A phenylalanine on a helix of the target, a DUF6998 domain-containing protein from Alphaproteobacteria, lay at the heart of the site covered by this 65-residue minibinder. All structures and binding outcomes here were computed, and none was measured.

Target sequence: MELLARQCALLHDHGMTAFVLPPTIAELIAARNNVRDHYAQKLRTLGSTAELAFTLDGNLIGDLGEALAADLFDIKLVETKSHEAIDGYAPDGRSVQVKATGTGRGPAFRQTETRADHLIFLDLDLERAVGEVVYNGPEHYAVALLPTVFTGQRSLTRRQIRIADGFVRPEERLPLRHALEAPKPE

Starting binder: MTREEKNALLREKAAKLKDDPSIENLAEFMRAHVSVALALPPGDEEGGAFLDREREQAMEERDSQ

In silico complex, binder last:
């Protein structure tokens, strides 16, 4: 096997960055589905055709992302959030921002005076209990895909953040703490 | 590297990317782009506009594939 071909495959192999979520996530999803089903039935008896998703998002997904990233990359999470742009520190001292989505959206950014050294972006498929490390690299490569000046919040698409991951050199990545448990094919 | 040298490298990588729109050349272009962006003084609107134009042109060619 040629060394160059193996190195290129590692750089572009997003399948090696997928992982299984803990069984407790499947229990959470089952409970959410039960709530959703209960109220879907009640709404039908009230004559409603509304379909409410009961999406898990917000602080729950953010906290899950931080905890997963800490486990995957040995990130020491800050004890008290004093900076919106930094969630923790890697073993080598790099500041880290963690972003996660449970809905397939890309990461969102605000214009800020301070950026973390490093960004971890996780795509969580809670229904299938799997996750993916979509971005593991310097935050500046992701931010470079945004306008140089903007107001409010701007998001990258999933395609854009995957392209940005392609800019990252291997020595710039945070190393995994453990080998990933690959999701089983269905 | 001076800012002028960083700008020259960025233009070189942009030309190479236009000639061969590979993922590798896009990565080299974007690394040069970040190098320029990090060296910009605060409030350099012309430098920011230059970077925005170069990125938009490079990404437009990628999207057309």

The binder's second helix initially covered that residue, Phe167, and the target's stretch from His140 to Leu145, while its third helix met the target loop around Thr148. Each mutant was compared with the parent sequence, meaning the best design up to that point.

The first mutant combined L26M and R62K. Binder Leu26 had rested on target Phe167, while Arg62 had no stable partner. The modeled complex suggested that the pair greatly loosened binding. No reliable placement emerged, and the effects of the two edits could not be separated.

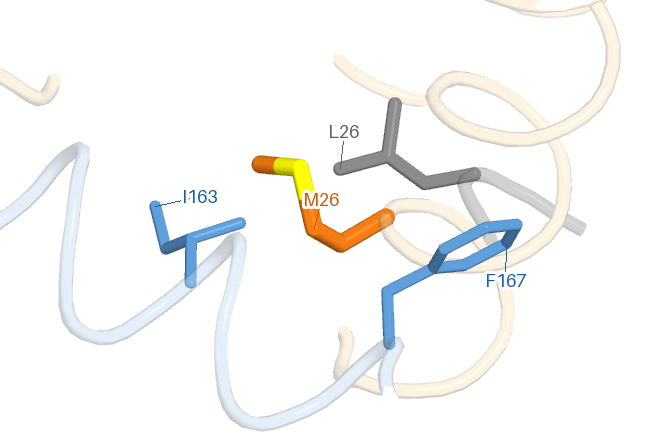
L26M near target Ile163 and Phe167, with the old side chain gray, the new one orange and target residues blue. These views use one predicted model apiece and draw its polar contacts as dashes; the discussion ignores those that don't recur across predictions.

Next, I23E and A27L replaced an isoleucine without a lasting contact and an alanine lying against target Phe167. With both, the binder was predicted to hold the target far less firmly. Its position became uncertain, leaving no contacts to show which edit was responsible.

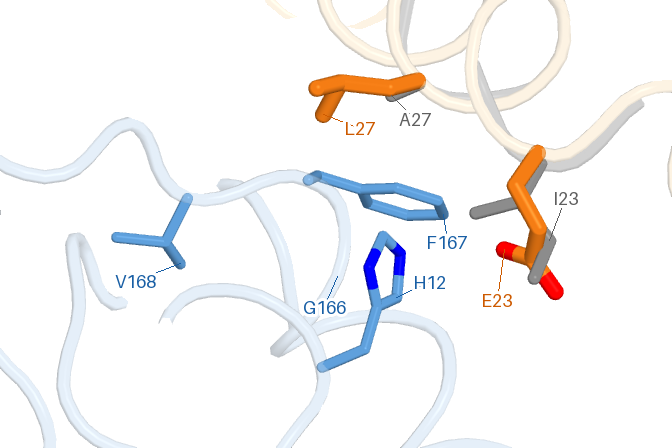
A27L and I23E laid onto the earlier pose, near target His12, Gly166, Phe167 and Val168.

R62M and S64R changed two third-helix residues, neither in steady contact with the target. When they were introduced, predicted binding improved, and both entered the parent sequence. Met62 settled against target Leu4, while Arg64 found no regular partner. The new hydrophobic contact may have helped, though neither edit was tested alone.

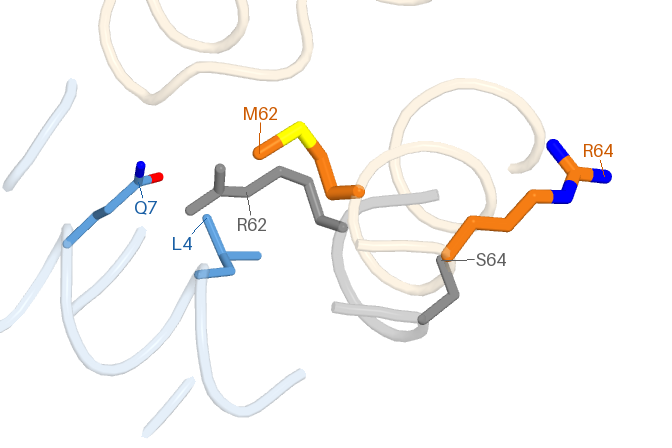
R62M and S64R near target Leu4 and Gln7, with the old binder laid onto the new pose.

R31F and V34L came together. Binder Arg31 had touched target Tyr141 and Arg169 and hydrogen-bonded to the Phe167 backbone, while Val34 had touched target His140 and Tyr141. The computed verdict was much worse. In a shifted pose, Phe31 met target Leu3 and Phe167, Leu34 met target Tyr141 and Phe167, and binder Leu26 moved from Phe167 to Ile163. These nonpolar contacts apparently could not replace what the arginine had supplied.

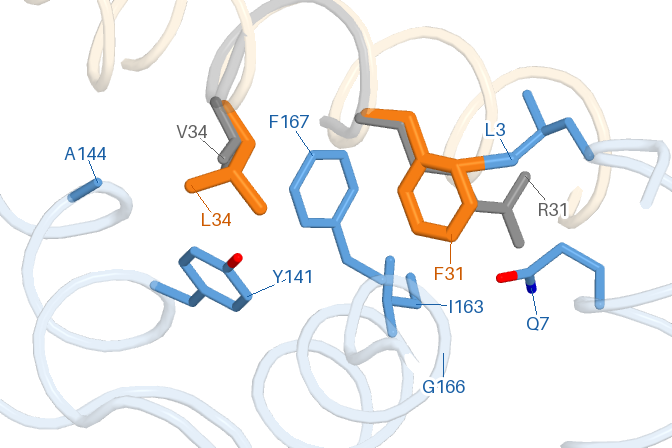
R31F and V34L near target Leu3, Tyr141, Ile163 and Phe167, with the old binder laid onto the new pose.

L26S put a small polar residue where leucine had covered target Phe167. This mutant fell far short of the parent sequence in predicted binding. It could not be placed reliably, probably because serine offered too little hydrophobic surface for that patch.

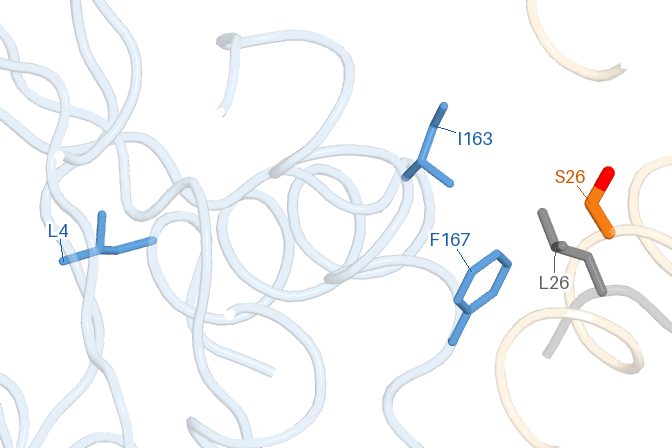
L26S beside target Leu4, Ile163 and Phe167.

R31F alone replaced the arginine that spanned target Tyr141, Phe167 and Arg169. It produced far looser modeled binding, with no dependable pose. Removing a positive charge near Arg169 might have seemed favorable, but a phenyl ring cannot donate the hydrogen bond to the target backbone, which may have mattered more.

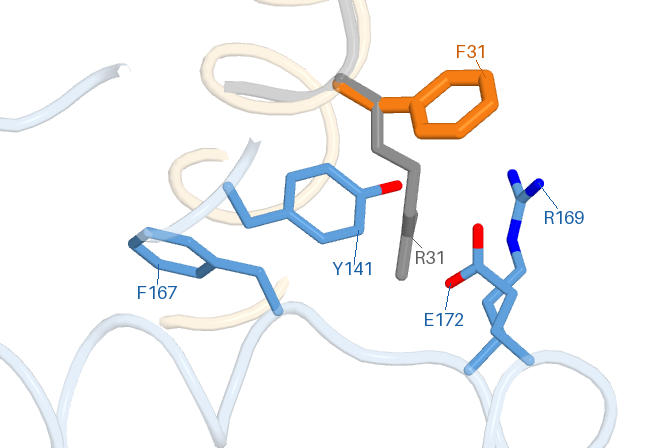
R31F laid onto the earlier pose, among target Tyr141, Phe167, Arg169 and Glu172.

V34H exchanged the valine against target His140 and Tyr141 for a polar ring. The model suggested that this loosened binding. His34 kept only the His140 contact, and the binder shifted, gaining a salt bridge from its Asp63 to target Arg159 but losing contacts with target Leu4, Gln7 and Thr148. The compact valine probably fitted this surface better.

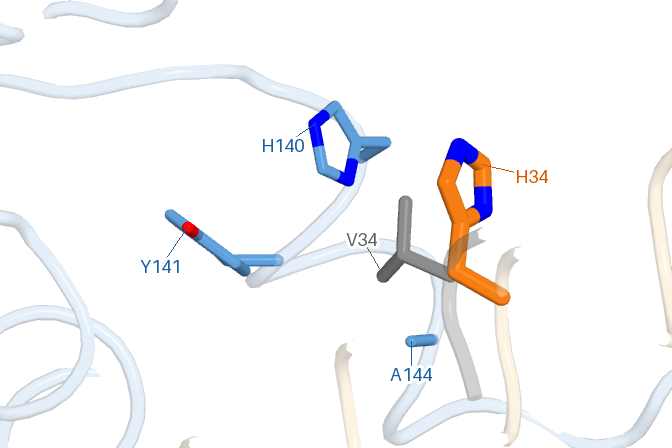
V34H beside target His140, Tyr141 and Ala144.

R31Q offered a shorter, neutral side chain in place of the arginine bonded to the backbone of target Phe167. With it, the binder was expected to hold on much less firmly. No trustworthy arrangement was found. Glutamine can also donate hydrogen bonds, so arginine's reach or charge seemed to count.

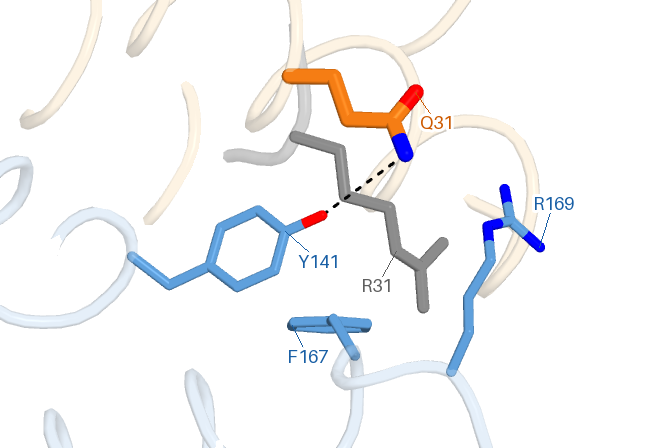
R31Q with target Tyr141, Phe167 and Arg169.

A27L, this time alone, enlarged the alanine facing target Phe167. Predicted binding declined sharply, and the complex was left poorly defined. The helix probably approached the target too closely there to accommodate leucine.

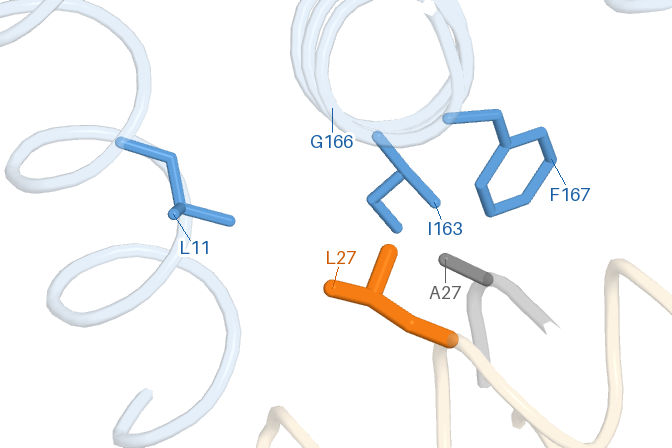
A27L among target Leu11, Ile163, Gly166 and Phe167.

R31T and M62F altered the arginine beside target Tyr141, Phe167 and Arg169 and the methionine on target Leu4. The prediction came out far worse, without a credible pose. Losing Arg31 could have been enough, judging by the single edits there, so the effect of Phe62 remained unknown.

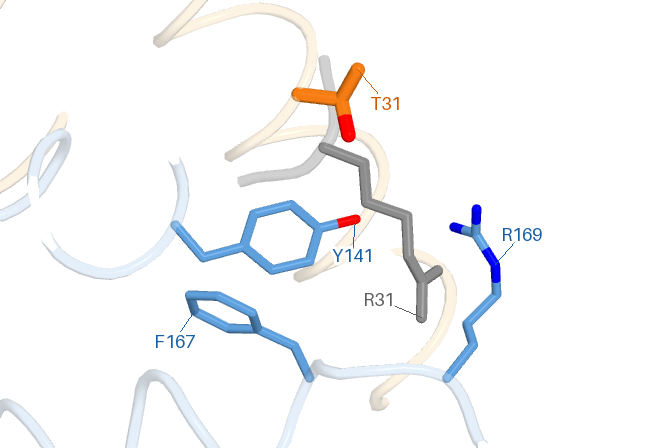
R31T near target Tyr141, Phe167 and Arg169.

I23E was then made alone. In the parent sequence carrying R62M and S64R, Ile23 lay against target Leu4, Gln7 and Leu11. The mutant outperformed that parent in predicted binding and took its place. Glu23 only grazed target Arg159 and Ile163, but the pose moved: binder Leu26 and Ala27 left target Phe167, Leu26 reached Ile163, and binder Met30 gained Gln160 and Ile163. Attraction to Arg159 may have favored this repacking. The result also pointed to A27L as the liability in the earlier pairing.

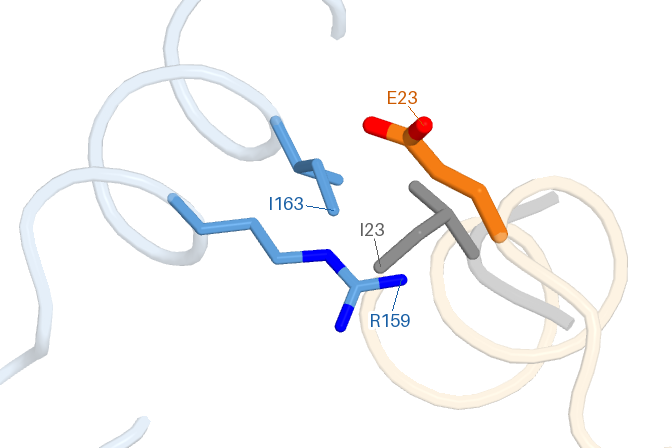
I23E near target Arg159 and Ile163, with the old binder laid onto the new pose.

R55M removed an arginine that had hydrogen-bonded to the backbone of target Leu145 and lain along Leu145, Leu146 and Pro147, close to Arg154. The edit produced tighter computed binding and was carried forward. Met55 merely brushed target Leu145 and Gln160, but binder Leu26 and Met62 now reached target Arg159, and the binder's Gly48 backbone bonded to target Thr148. Relief of repulsion from Arg154 plausibly helped outweigh the lost contacts.

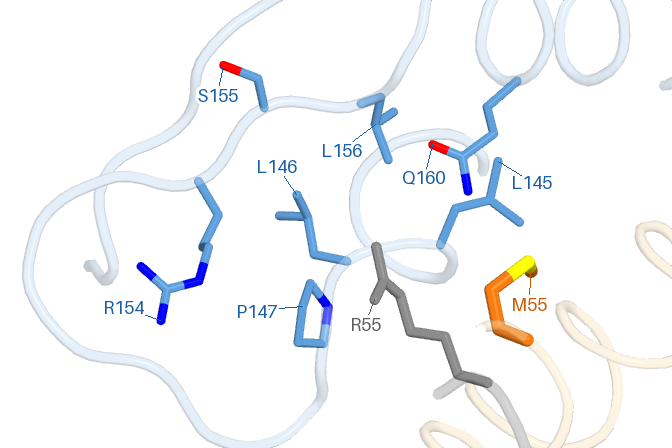
R55M among target Leu145, Leu146, Pro147, Arg154 and Gln160.

M30A trimmed a methionine nestled among target Leu145, Gln160, Ile163 and Phe167. The modeled complex indicated much looser binding. Ala30 touched only Phe167, while binder Arg31 lost its hydrogen bond to the target's Gly166 backbone and Met62 left target Arg159. The long, flexible side chain had probably filled the middle of the site and steadied the contacts around it.

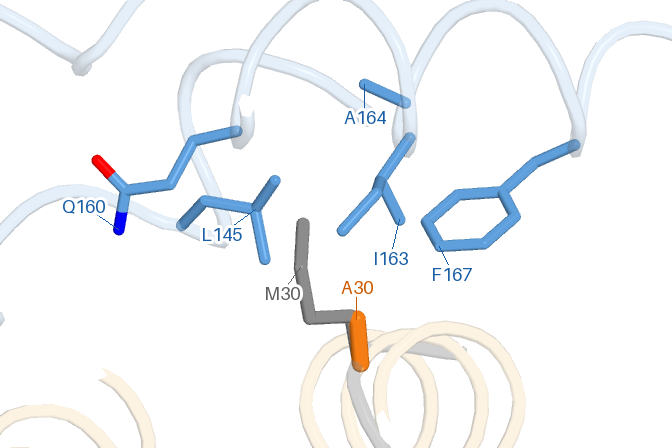
M30A amid target Leu145, Gln160, Ile163, Ala164 and Phe167.

L26F and A37L enlarged the leucine on target Arg159 and Ile163 and the alanine on target Ala144. With them, the binder's predicted grip was far weaker, and no convincing placement remained. Crowding was plausible at either position, but could not be assigned to one.

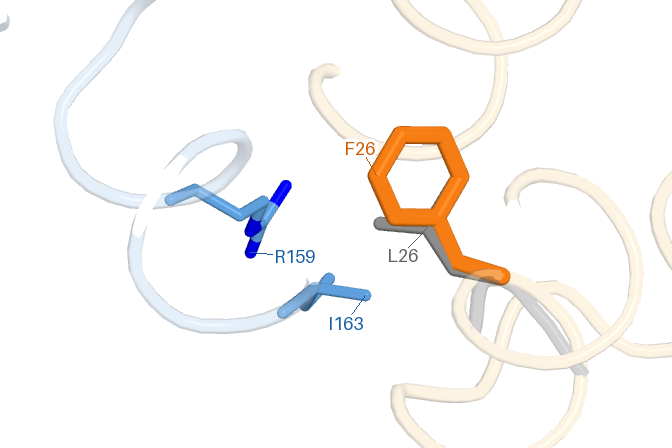
L26F laid onto the earlier pose, beside target Arg159 and Ile163.

L26D and H33F changed that same leucine and a histidine resting on target Leu145. When both were introduced, computed binding dropped steeply. Asp26 formed a salt bridge with target Arg159 and Phe33 stayed on Leu145, but binder position 26 lost target Ile163 and Leu38 lost target Ala144. An ion pair was probably a poor substitute for leucine's packing, although H33F may have contributed.

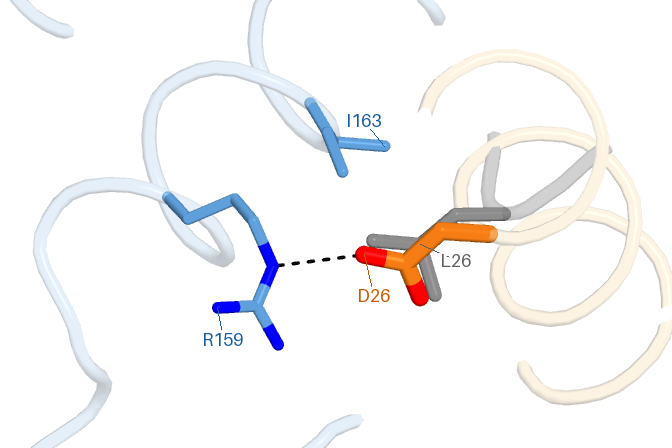
L26D next to target Arg159 and Ile163.

L51N replaced a leucine in only glancing contact with target Thr148. The computed call was far worse. Asn51 had no consistent partner, and the hydrogen bond from binder Gly48 to Thr148 disappeared. Leucine may have helped position the third helix, but the contacts did not fully explain so large a loss.

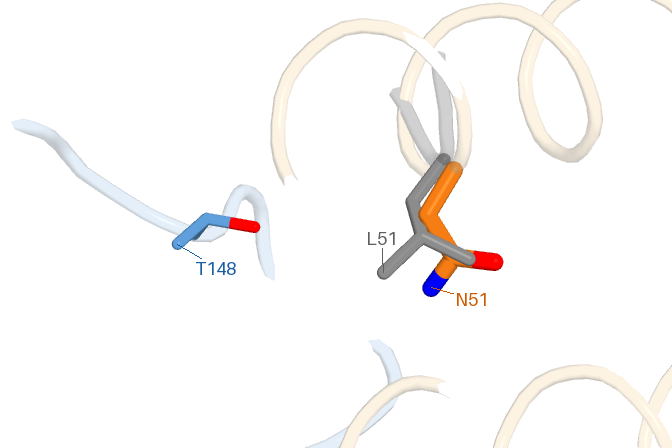
L51N near target Thr148.

The best design carried I23E, R55M, R62M and S64R. Its predicted binding was far better than that of the starting binder, and its interface was modeled with confidence.

Final binder: MTREEKNALLREKAAKLKDDPSEENLAEFMRAHVSVALALPPGDEEGGAFLDREMEQAMEEMDRQ

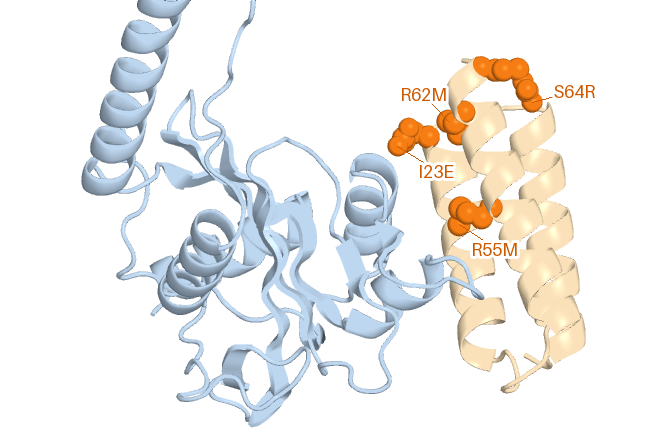
The whole final complex, with the target pale blue, the binder pale orange and side chains that differ from the start as orange spheres.

Overall, the predictions favored a binder whose second helix laid closely fitted nonpolar side chains across target Ala144, Leu145, Ile163 and Phe167. That meant a long methionine at 30, leucine at 26 and compact valine at 34, with a small alanine kept at 27. Binder His33, Ala37 and Leu38 extended this surface toward target His140, though none was varied alone.

Polar contacts bordered that core. Binder Glu23 formed a salt bridge with target Arg159, Arg31 bonded to the target's Gly166 backbone, and Gly48 and Asp52 held target Thr148. On the third helix, the predictions preferred leucine at 51 and uncharged methionine at 55, with Met59 and Met62 lying against target Gln160 and Arg159, respectively. They argued against shortening Met30, placing polar residues at 26, 34 or 51, or leaving a positive charge near target Arg154. Replacing Arg31 and adding bulk at 27 were also disfavored, although those positions, like 34, were tested only before I23E shifted the pose.